Engineer: The site on this archaeal peptidyl-tRNA hydrolase mixes exposed strand backbone and hydrophobic side chains with histidines, lysines and an arginine. How does a nanobody cover the greasy parts while satisfying the polar groups?

Target: MYEQVIIIRNDLKMGKGKIAAQASHAAIQAFLHAEKICPDVVKKWMNEGQKKVVLKVNSESELLEVFKNANIEGLPVGLIRDAGRTQIASGTLTAVGIGPEKEEKISKITKDLKLL

Starting nanobody: QVQLQESGGGLVQAGGSLRLSCAASERNVVFPSMGWFRQAPGREREFLAQISWTGDNIYYAESVKDRTTISRDNAKNTVYLEMNNLNADDTGIYFCAASYLLDRRSESDYDYWGQGTQVTVSS

Backbone model:
């Protein structure tokens, strides 16, 4: 089974619309990376229905640790910031996308994270 | 598709300075490594400098390290290259590049490339 995992900064208290937008950025960027490095995995994931799982972290350091671990494992990744305005400083990291890839490979990195 | 756009090239005097910028089109995307390369006439493209967005890692090619500064403005998703004390050997096309991976110095490790900007050093 193949999946894509999206990790959201829950500590930022983003509204539902912003969470959806940031998750969308993360999904697309990770997909674009995956198309370059593992196109066969992308094809299988697309044929299985593009499973996505949305998880949360509560700090920037937790988000970056997940990203760093995925990067070291050679997984497709996307690192997302908010260029928004009011409640969050411009350039704040908000989300990471990982995959698509085999669930077992991604789970090594995300097993202890909670569902959003 | 991500687009990288270099600016700031042109004609400069020997002994002068260049100041280049590279803006990425996707404002919400962070590239873990961004770098600068150049290609002099009749030579292979060479690495100049790399900066990691998620950490403090900056690396310069040995040939230019004492007169070169790479920096970034995360709010604008823009990377800058400053190089001082230019000479004729610095003439060439300067390229910005971005990688999905951390700490990359090899041309083959970069996923996106700008069109390049010409820098010509006059004597």
């Amino acid at each position: 089974m193949y999946e894509q995992v999206i990790i959201i900064r829950n500590d930022l208290k983003m509204g539902k619309g912003k969470i959806a937008a940031q998750a969308s950025h993360a999904a697309i960027q990770a997909f674009l990376h995956a198309e370059k490095i593992c196109p066969d995995v992308v094809k299988k994931w697309m044929n299985e229905g593009q499973k996505k799982v949305v998880l949360k972290v509560n700090s920037e350091s937790e988000l970056l640790e997940v990203f760093k671990n995925a990067n070291i494992e050679g997984l497709p990744v996307g690192l997302i910031r908010d260029a928004g305005r009011t409640q969050i400083a411009s350039g704040t990291l908000t989300a990471v996308g990982i995959g698509p890839e085999k669930e077992e490979k991604i789970s090594k990195i995300t097993k202890d994270l909670k569902l959003l | 598709q991500v687009q990288l756009q270099e600016s700031g090239g042109g004609l400069v005097q020997a002994g002068g300075s260049l100041r280049l910028s590279c803006a990425a089109s996707e404002r919400n995307v962070v590239f873990p490594s961004m770098g600068w390369f150049r290609q002099a006439p009749g030579r292979e493209r060479e690495f100049l400098a790399q900066i990691s967005w998620t950490g403090d890692n900056i690396y310069y090619a040995e040939s230019v390290k004492d007169r070169t500064t790479i920096s970034r403005d995360n709010a604008k998703n823009t990377v800058y290259l400053e190089m001082n004390n230019l000479n004729a050997d610095d003439t060439g096309i300067y390229f910005c590049a971005a990688s999905y991976l951390l700490d990359r110095r090899s041309e083959s490790d970069y996923d996106y490339w700008g069109q390049g900007t010409q820098v010509t050093v006059s004597s």

Analyst: Every structure and outcome here comes from computation, and no affinity is measured. Numbering runs sequentially along each chain, without an antibody scheme. At the start, the binder's CDR1 pairs backbone to backbone with target strand residues L79 and R81. CDR2 touches target L93, and CDR3 lies against the target helix bearing Q29, H33 and K36. Each design is compared with the reference, the best so far.

Engineer: Take Y100D in CDR3. The tyrosine rests against target Q29, H33 and K36, and hydrogen-bonds to Q29 and, through its backbone, N71.

Analyst: That is expected to hurt, so the starting design remains the reference. The model cannot place the variant reliably. A carboxylate may be costly to bury here, even near a lysine.

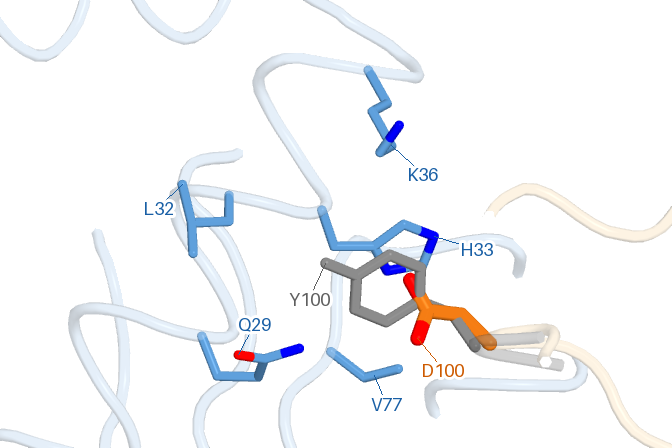
Y100D, overlaid on the earlier pose near target Q29, H33 and K36, with the old side chain gray, the new one orange and the target blue. Only one of the repeated predictions is pictured each time, with dashes for its possible hydrogen bonds; the text counts only contacts that most of the models share.

Engineer: What about R27Q with N28G in CDR1? Both original residues hydrogen-bond to target R81, and N28 also bonds to and lies against H25.

Analyst: Predicted affinity is lower, and no dependable pose emerges. Glycine removes the side chain that meets target H25 and may loosen the loop, though the glutamine could share the blame.

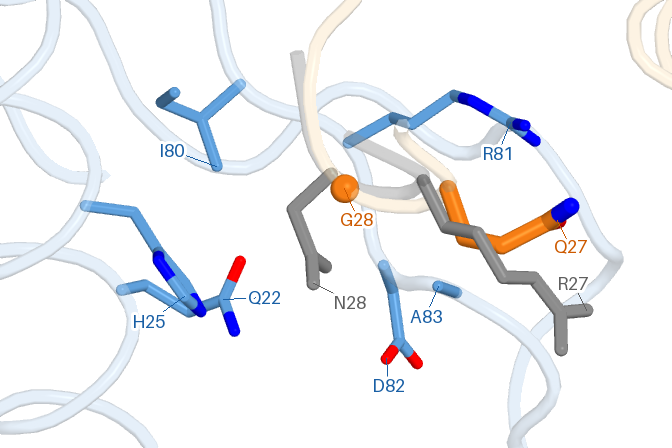
R27Q and N28G beside target H25, R81 and A83.

Engineer: Now R27F with L101Y. R27 makes a backbone hydrogen bond to target R81 but brings like charges together. L101, in CDR3, only grazes target H33 and N71.

Analyst: The modelled interface improves greatly, and this becomes the reference. F27 keeps the backbone bond without the charge. Y101 fits against target H33, N71, G74 and V77 and hydrogen-bonds to the backbone of G74 and L75. Binder Y100 also gains contact with target V77, and binder L102 with K68 and N71. Relieved repulsion and a better-filled surface are both plausible causes, and I cannot separate them.

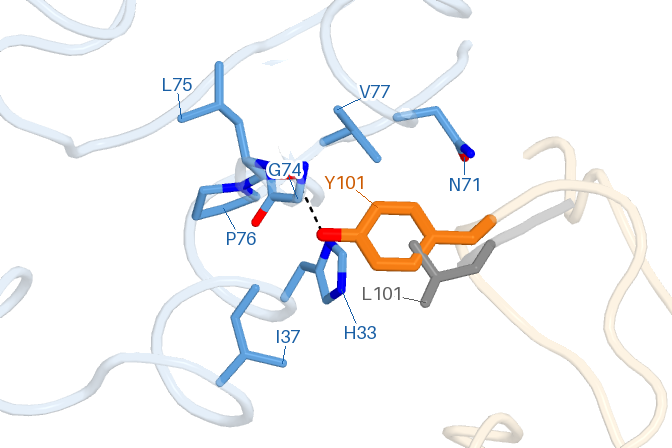
L101Y among target H33, N71, G74, L75 and V77.

Engineer: And L102F with R104Y, further along CDR3? L102 sits against target F67 and K68, with a backbone hydrogen bond to N71. R104 just brushes N71.

Analyst: The pair is computed to be unfavorable. F102 retains the side-chain contacts but loses the hydrogen bond, Y104 remains peripheral, and binder Y100 leaves target V77. A rigid ring at 102 may displace the loop.

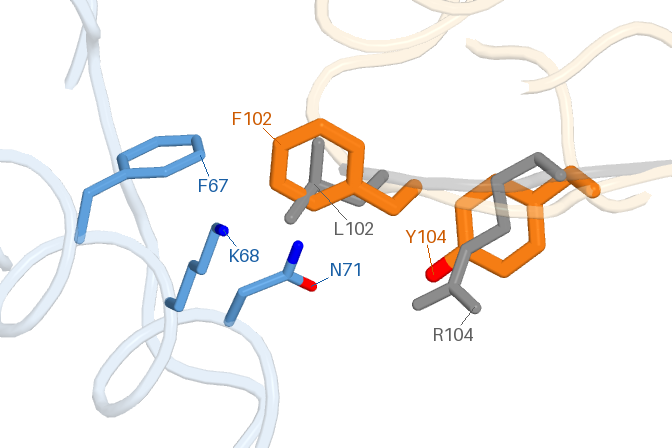
L102F and R104Y near target F67, K68 and N71.

Engineer: Consider F27W with Y100V. F27 bonds to target R81 through its backbone, while Y100 bonds to Q29 and contacts Q29, H33 and V77.

Analyst: Predicted affinity is about the same, and the reference stands. W27 keeps the backbone bond, and V100 still touches target H33 and V77. Binder Y112 picks up a hydrogen bond to target Q29, while binder D111 loses its packing against K36. The tyrosine at 100 looks replaceable, although opposing effects could be cancelling.

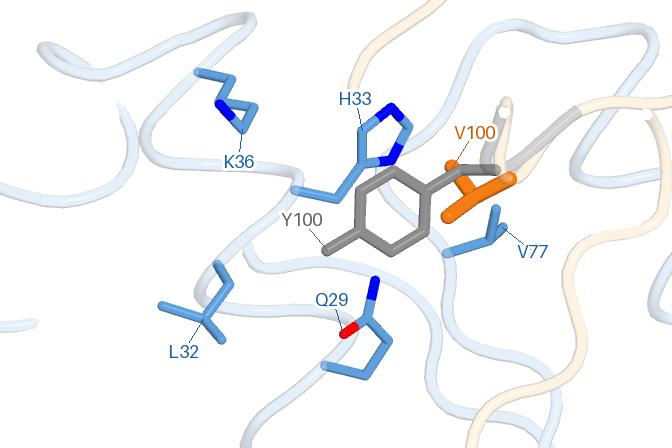
Y100V facing target Q29, H33 and V77.

Engineer: What does L102M do alone? The leucine contacts target F67 and K68, and its backbone bonds to N71.

Analyst: It is expected to help, giving a new reference. Methionine preserves all of that and also settles against target N71. Its flexible, unbranched chain probably follows this helix surface without straining the backbone bond.

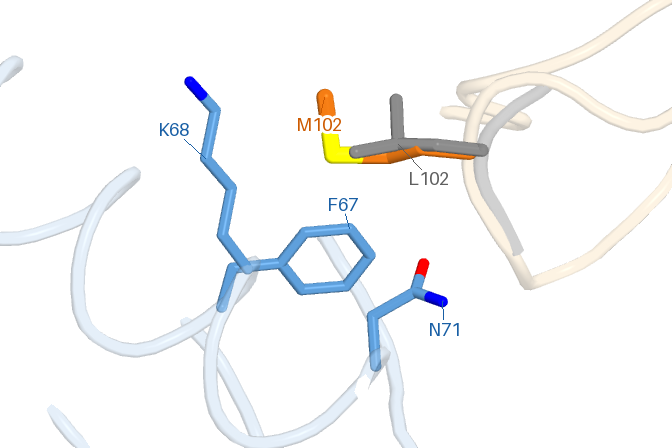
L102M against target F67, K68 and N71.

Engineer: Then D111Y with Y112R, at the end of CDR3? Both original residues lean on target K36, and D111 adds a backbone hydrogen bond to it.

Analyst: This design is less likely to bind, by the model. Y111 only skims target Q29, and R112 finds no lasting partner. Binder F27 gains contact with target R81, A83 and G91, but binder N28 loses H25 and binder Y100 loses V77. Removing an acid and adding a base beside a lysine is probably a poor electrostatic trade.

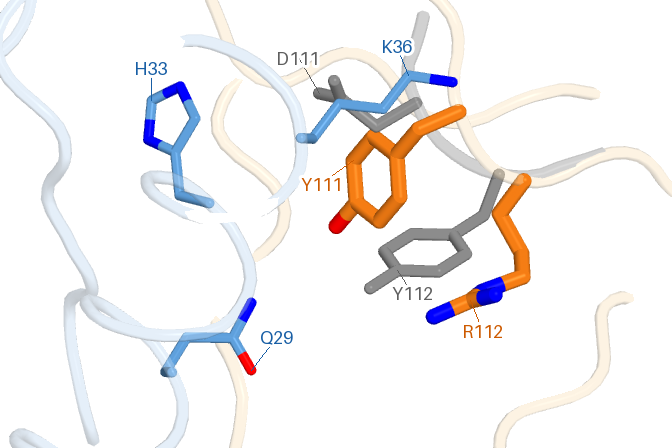
D111Y and Y112R near target Q29, H33 and K36.

Engineer: How does F27W fare by itself? The phenylalanine's contact is still its backbone bond to target R81.

Analyst: The modelled interface deteriorates. Tryptophan makes the same bond, so the contacts do not explain the loss. Y100V may have offset it earlier, but that was on a different reference.

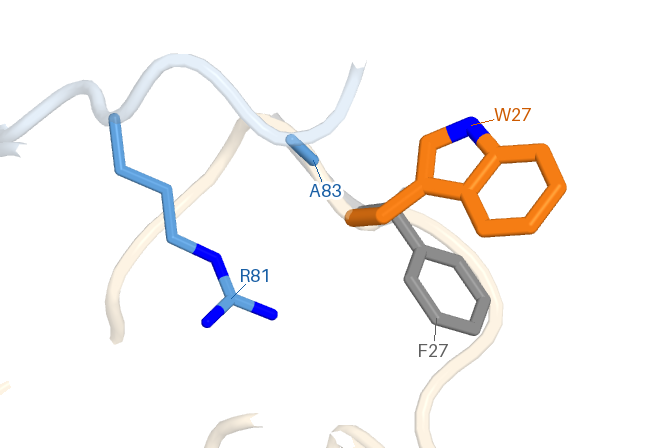
F27W beside target R81 and A83.

Engineer: And N28T? The asparagine lies against target H25 and hydrogen-bonds to it, pairs backbones with R81, and makes a further bond to R81's backbone.

Analyst: Predicted affinity drops. Threonine keeps the backbone pairing and still touches target H25, but the other hydrogen bonds disappear. It seems to give up polar interactions without offering enough surface in return.

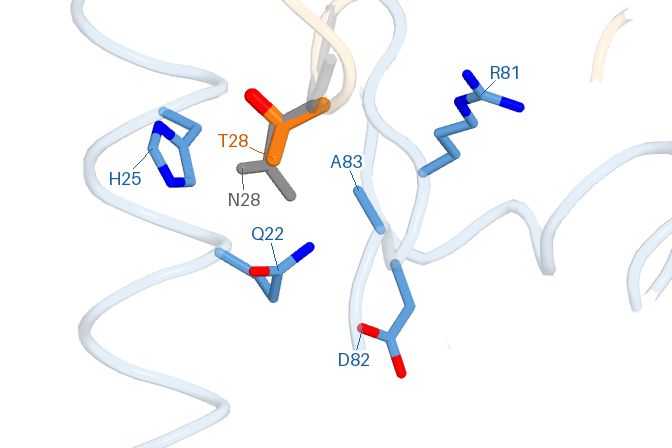
N28T near target H25 and R81.

Engineer: Suppose V29T comes with R104Y. Binder V29 rests on target Q29, and binder R104 is at the fringe of target N71.

Analyst: That is computed to be strongly unfavorable. T29 adds a hydrogen bond to target Q29, and binder Y100 gains a backbone bond to N71, but Y104 has no stable contact. Packing is lost between binder W53 and target R81, binder Y100 and target V77, and binder Y101 and target H33. New hydrogen bonds apparently cannot cover those losses, and either substitution could be responsible.

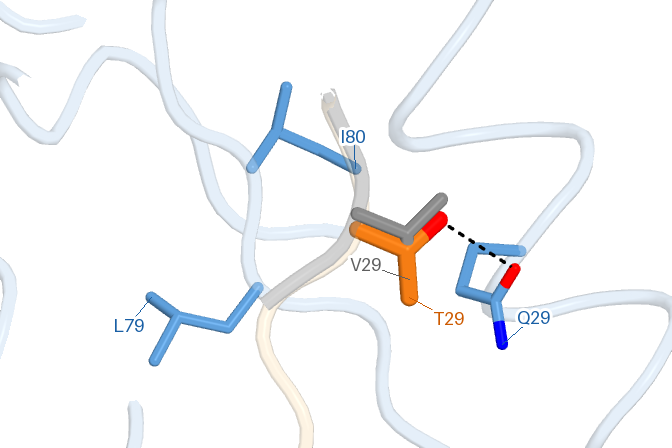
V29T near target Q29, L79 and I80.

Engineer: What about E26T with W53V? E26, in CDR1, hardly reaches target Q29. W53, in CDR2, covers target R81 and L93.

Analyst: They are expected to hurt. T26 only grazes target R81, and V53 contacts L79 instead, while binder V30 picks up L93. Losing a broad ring against the arginine may be the cost, though it is not tested alone.

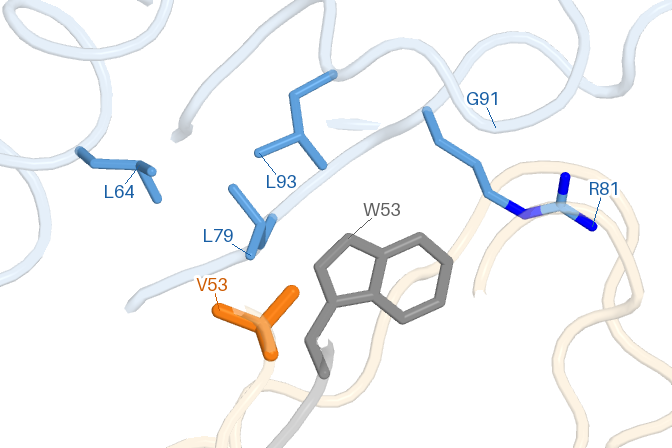
W53V near target L79, R81 and L93.

Engineer: Take V30M with W53Y. V30 pairs backbones with target L79 and nestles against L79 and R81. W53 again covers R81 and L93.

Analyst: By the model, this is much less likely to bind. M30 keeps valine's contacts and extends to target L93, and binder Y101 gains L75, but Y53 holds only L93. Position 53 has again lost target R81, perhaps through the smaller ring, perhaps through crowding by methionine.

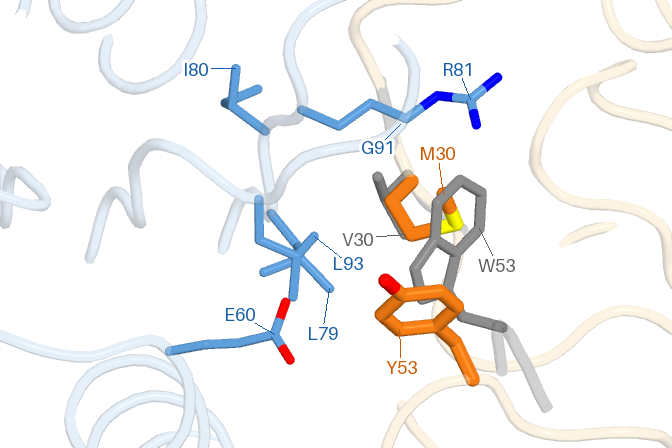
V30M and W53Y around target L79, R81 and L93.

Engineer: Now N28F with Y100A. N28 has its hydrogen bonds to target H25 and R81, and Y100 at this point touches H33 and V77.

Analyst: Predicted affinity is higher, and the pair enters the reference. F28 keeps the backbone pairing with target R81 and lies against H25 and A83. A100 retains H33, while binder D111 and Y112 gain hydrogen bonds to target H33 and Q29, respectively. The ring may replace polar bonds with buried surface, and alanine may make room for those CDR3 residues. Neither can take the credit alone.

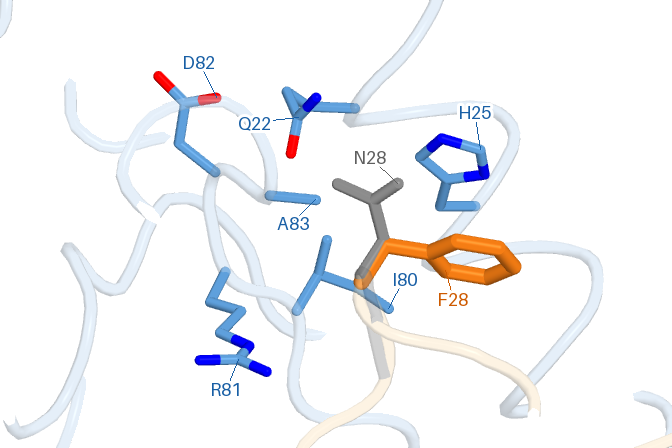
N28F beside target H25, R81 and A83.

Engineer: From there, what about F28T with D111N? F28 contacts target H25, A83 and R81's backbone. D111 hydrogen-bonds to H33 and, through its backbone, K36.

Analyst: The modelled interface deteriorates sharply. T28 loses target A83. N111 stays with K36 and packs against it, but drops the H33 bond, and binder W53 gains target L93. Both the reduced surface and the lost negative charge could matter.

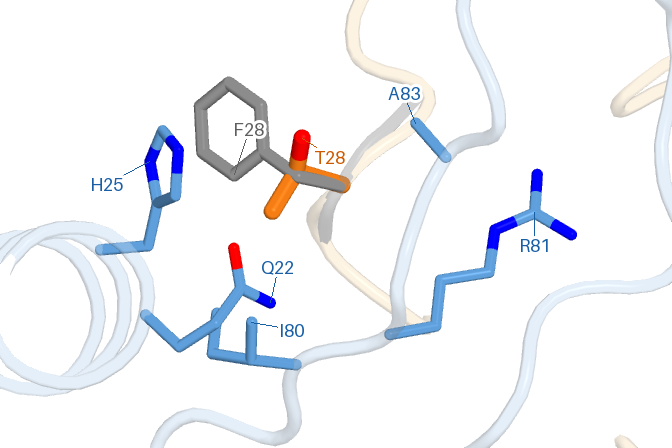
F28T near target H25, R81 and A83.

Engineer: And V30M with Y101H? V30 sits on target L79 and R81. Y101 touches H33, N71, G74, L75 and V77, bonding to the G74 and L75 backbone.

Analyst: The combination is expected to hurt badly. H101 keeps the bond to target L75 but loses the G74 bond and the packing with L75 and V77. M30 again reaches L93, while binder W53 trades target R81 for L64 and L93. Histidine seems too short for this spot, though methionine may also disturb the strand contact.

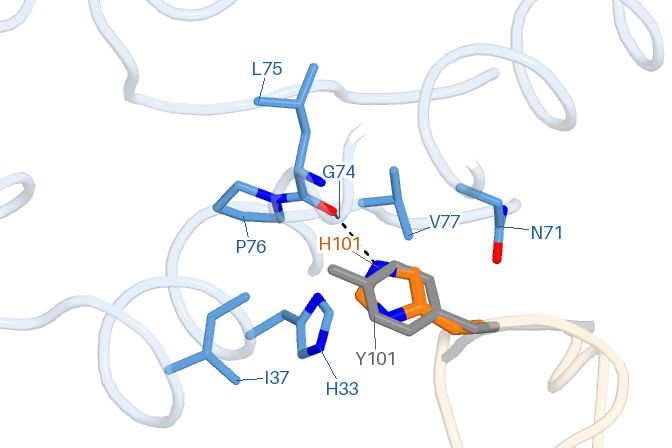
Y101H among target H33, N71, G74, L75 and V77.

Engineer: Consider F27L with P32L in CDR1. F27 has its backbone bond to target R81, and P32 rests against target F67.

Analyst: Predicted affinity is far lower, and the binder's placement becomes uncertain, so no new contacts can be trusted. Proline may hold CDR1 in shape, but the lost ring at 27 could contribute too.

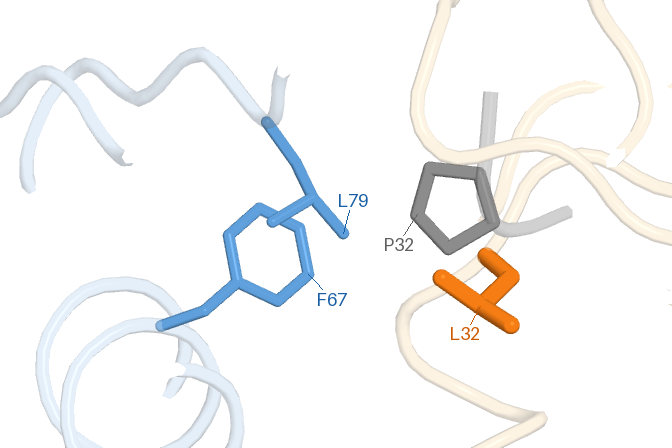
P32L near target F67 and L79.

Engineer: What about V30I with Y101M? Valine pairs with target L79 and touches R81, and tyrosine spans H33, N71 and the G74 to V77 stretch.

Analyst: This is computed to be highly unfavorable. I30 keeps valine's contacts, but binder W53 again moves from target R81 to L64 and L93. M101 touches H33, N71 and G74 without hydrogen bonding or reaching L75 and V77. That suggests tyrosine's ring and hydroxyl matter, although the larger residue at 30 confounds the comparison.

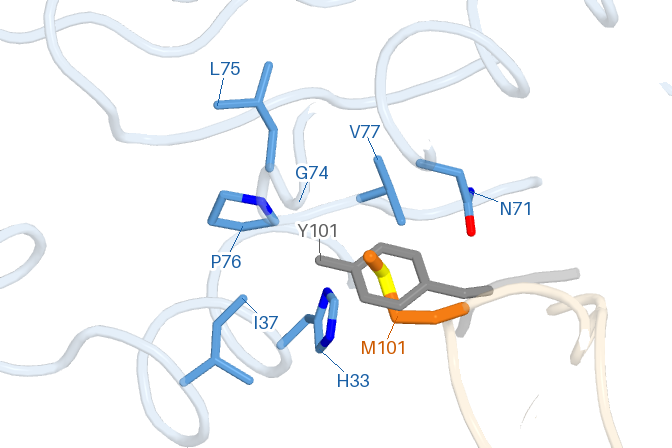
Y101M among target H33, N71, G74, L75 and V77.

Engineer: And S33T in CDR1? The serine has no persistent contact with the target.

Analyst: The design is more likely to bind, by the model, and becomes the reference. Threonine makes no lasting contact either, so the contacts offer no explanation. Its added methyl might steady the loop.

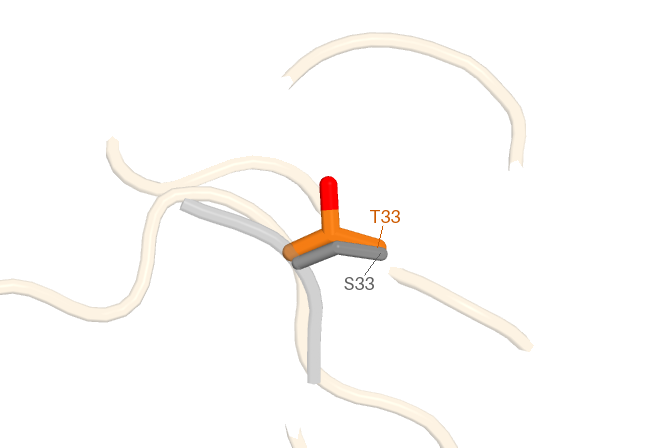
S33T, with no target residue close enough to be drawn.

Engineer: Which design is best overall?

Analyst: That one, carrying R27F, N28F, S33T, Y100A, L101Y and L102M. Its predicted affinity is far higher than at the start, and the interface is modelled with confidence. Binder framework residues N74 and N77 also hydrogen-bond to target R81.

Final nanobody: QVQLQESGGGLVQAGGSLRLSCAASEFFVVFPTMGWFRQAPGREREFLAQISWTGDNIYYAESVKDRTTISRDNAKNTVYLEMNNLNADDTGIYFCAASAYMDRRSESDYDYWGQGTQVTVSS

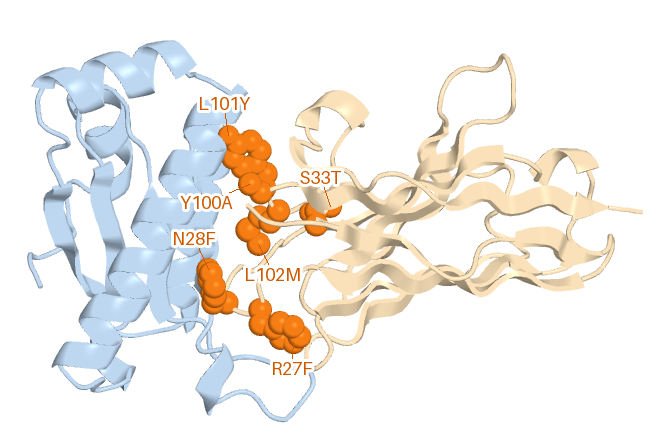
The final complex, with the target pale blue, the binder pale orange and the side chains that differ from the start as orange spheres.

Engineer: So what does this target want from a binder?

Analyst: The predictions favor a CDR1 whose backbone pairs with target L79 and R81 through positions 28 and 30. On the binder, they favor phenylalanines at 27 and 28, compact valines at 29 and 30, proline at 32, threonine at 33, and W53 against target R81.

In CDR3, they favor a small neutral residue at 100, a tyrosine at 101 that reaches the target's G74 and L75 backbone, and a flexible methionine at 102 against target F67 and K68. Binder D111 and Y112 supply an acid and a polar ring for target Q29, H33 and K36.

They disfavor tryptophan at 27 and threonine at 28. More tentatively, avoid an acid at 100, extra bulk at 30, a rigid ring at 102, and positive charge near target R81 or K36. Many of these preferences come from paired substitutions, so they are less certain for individual residues.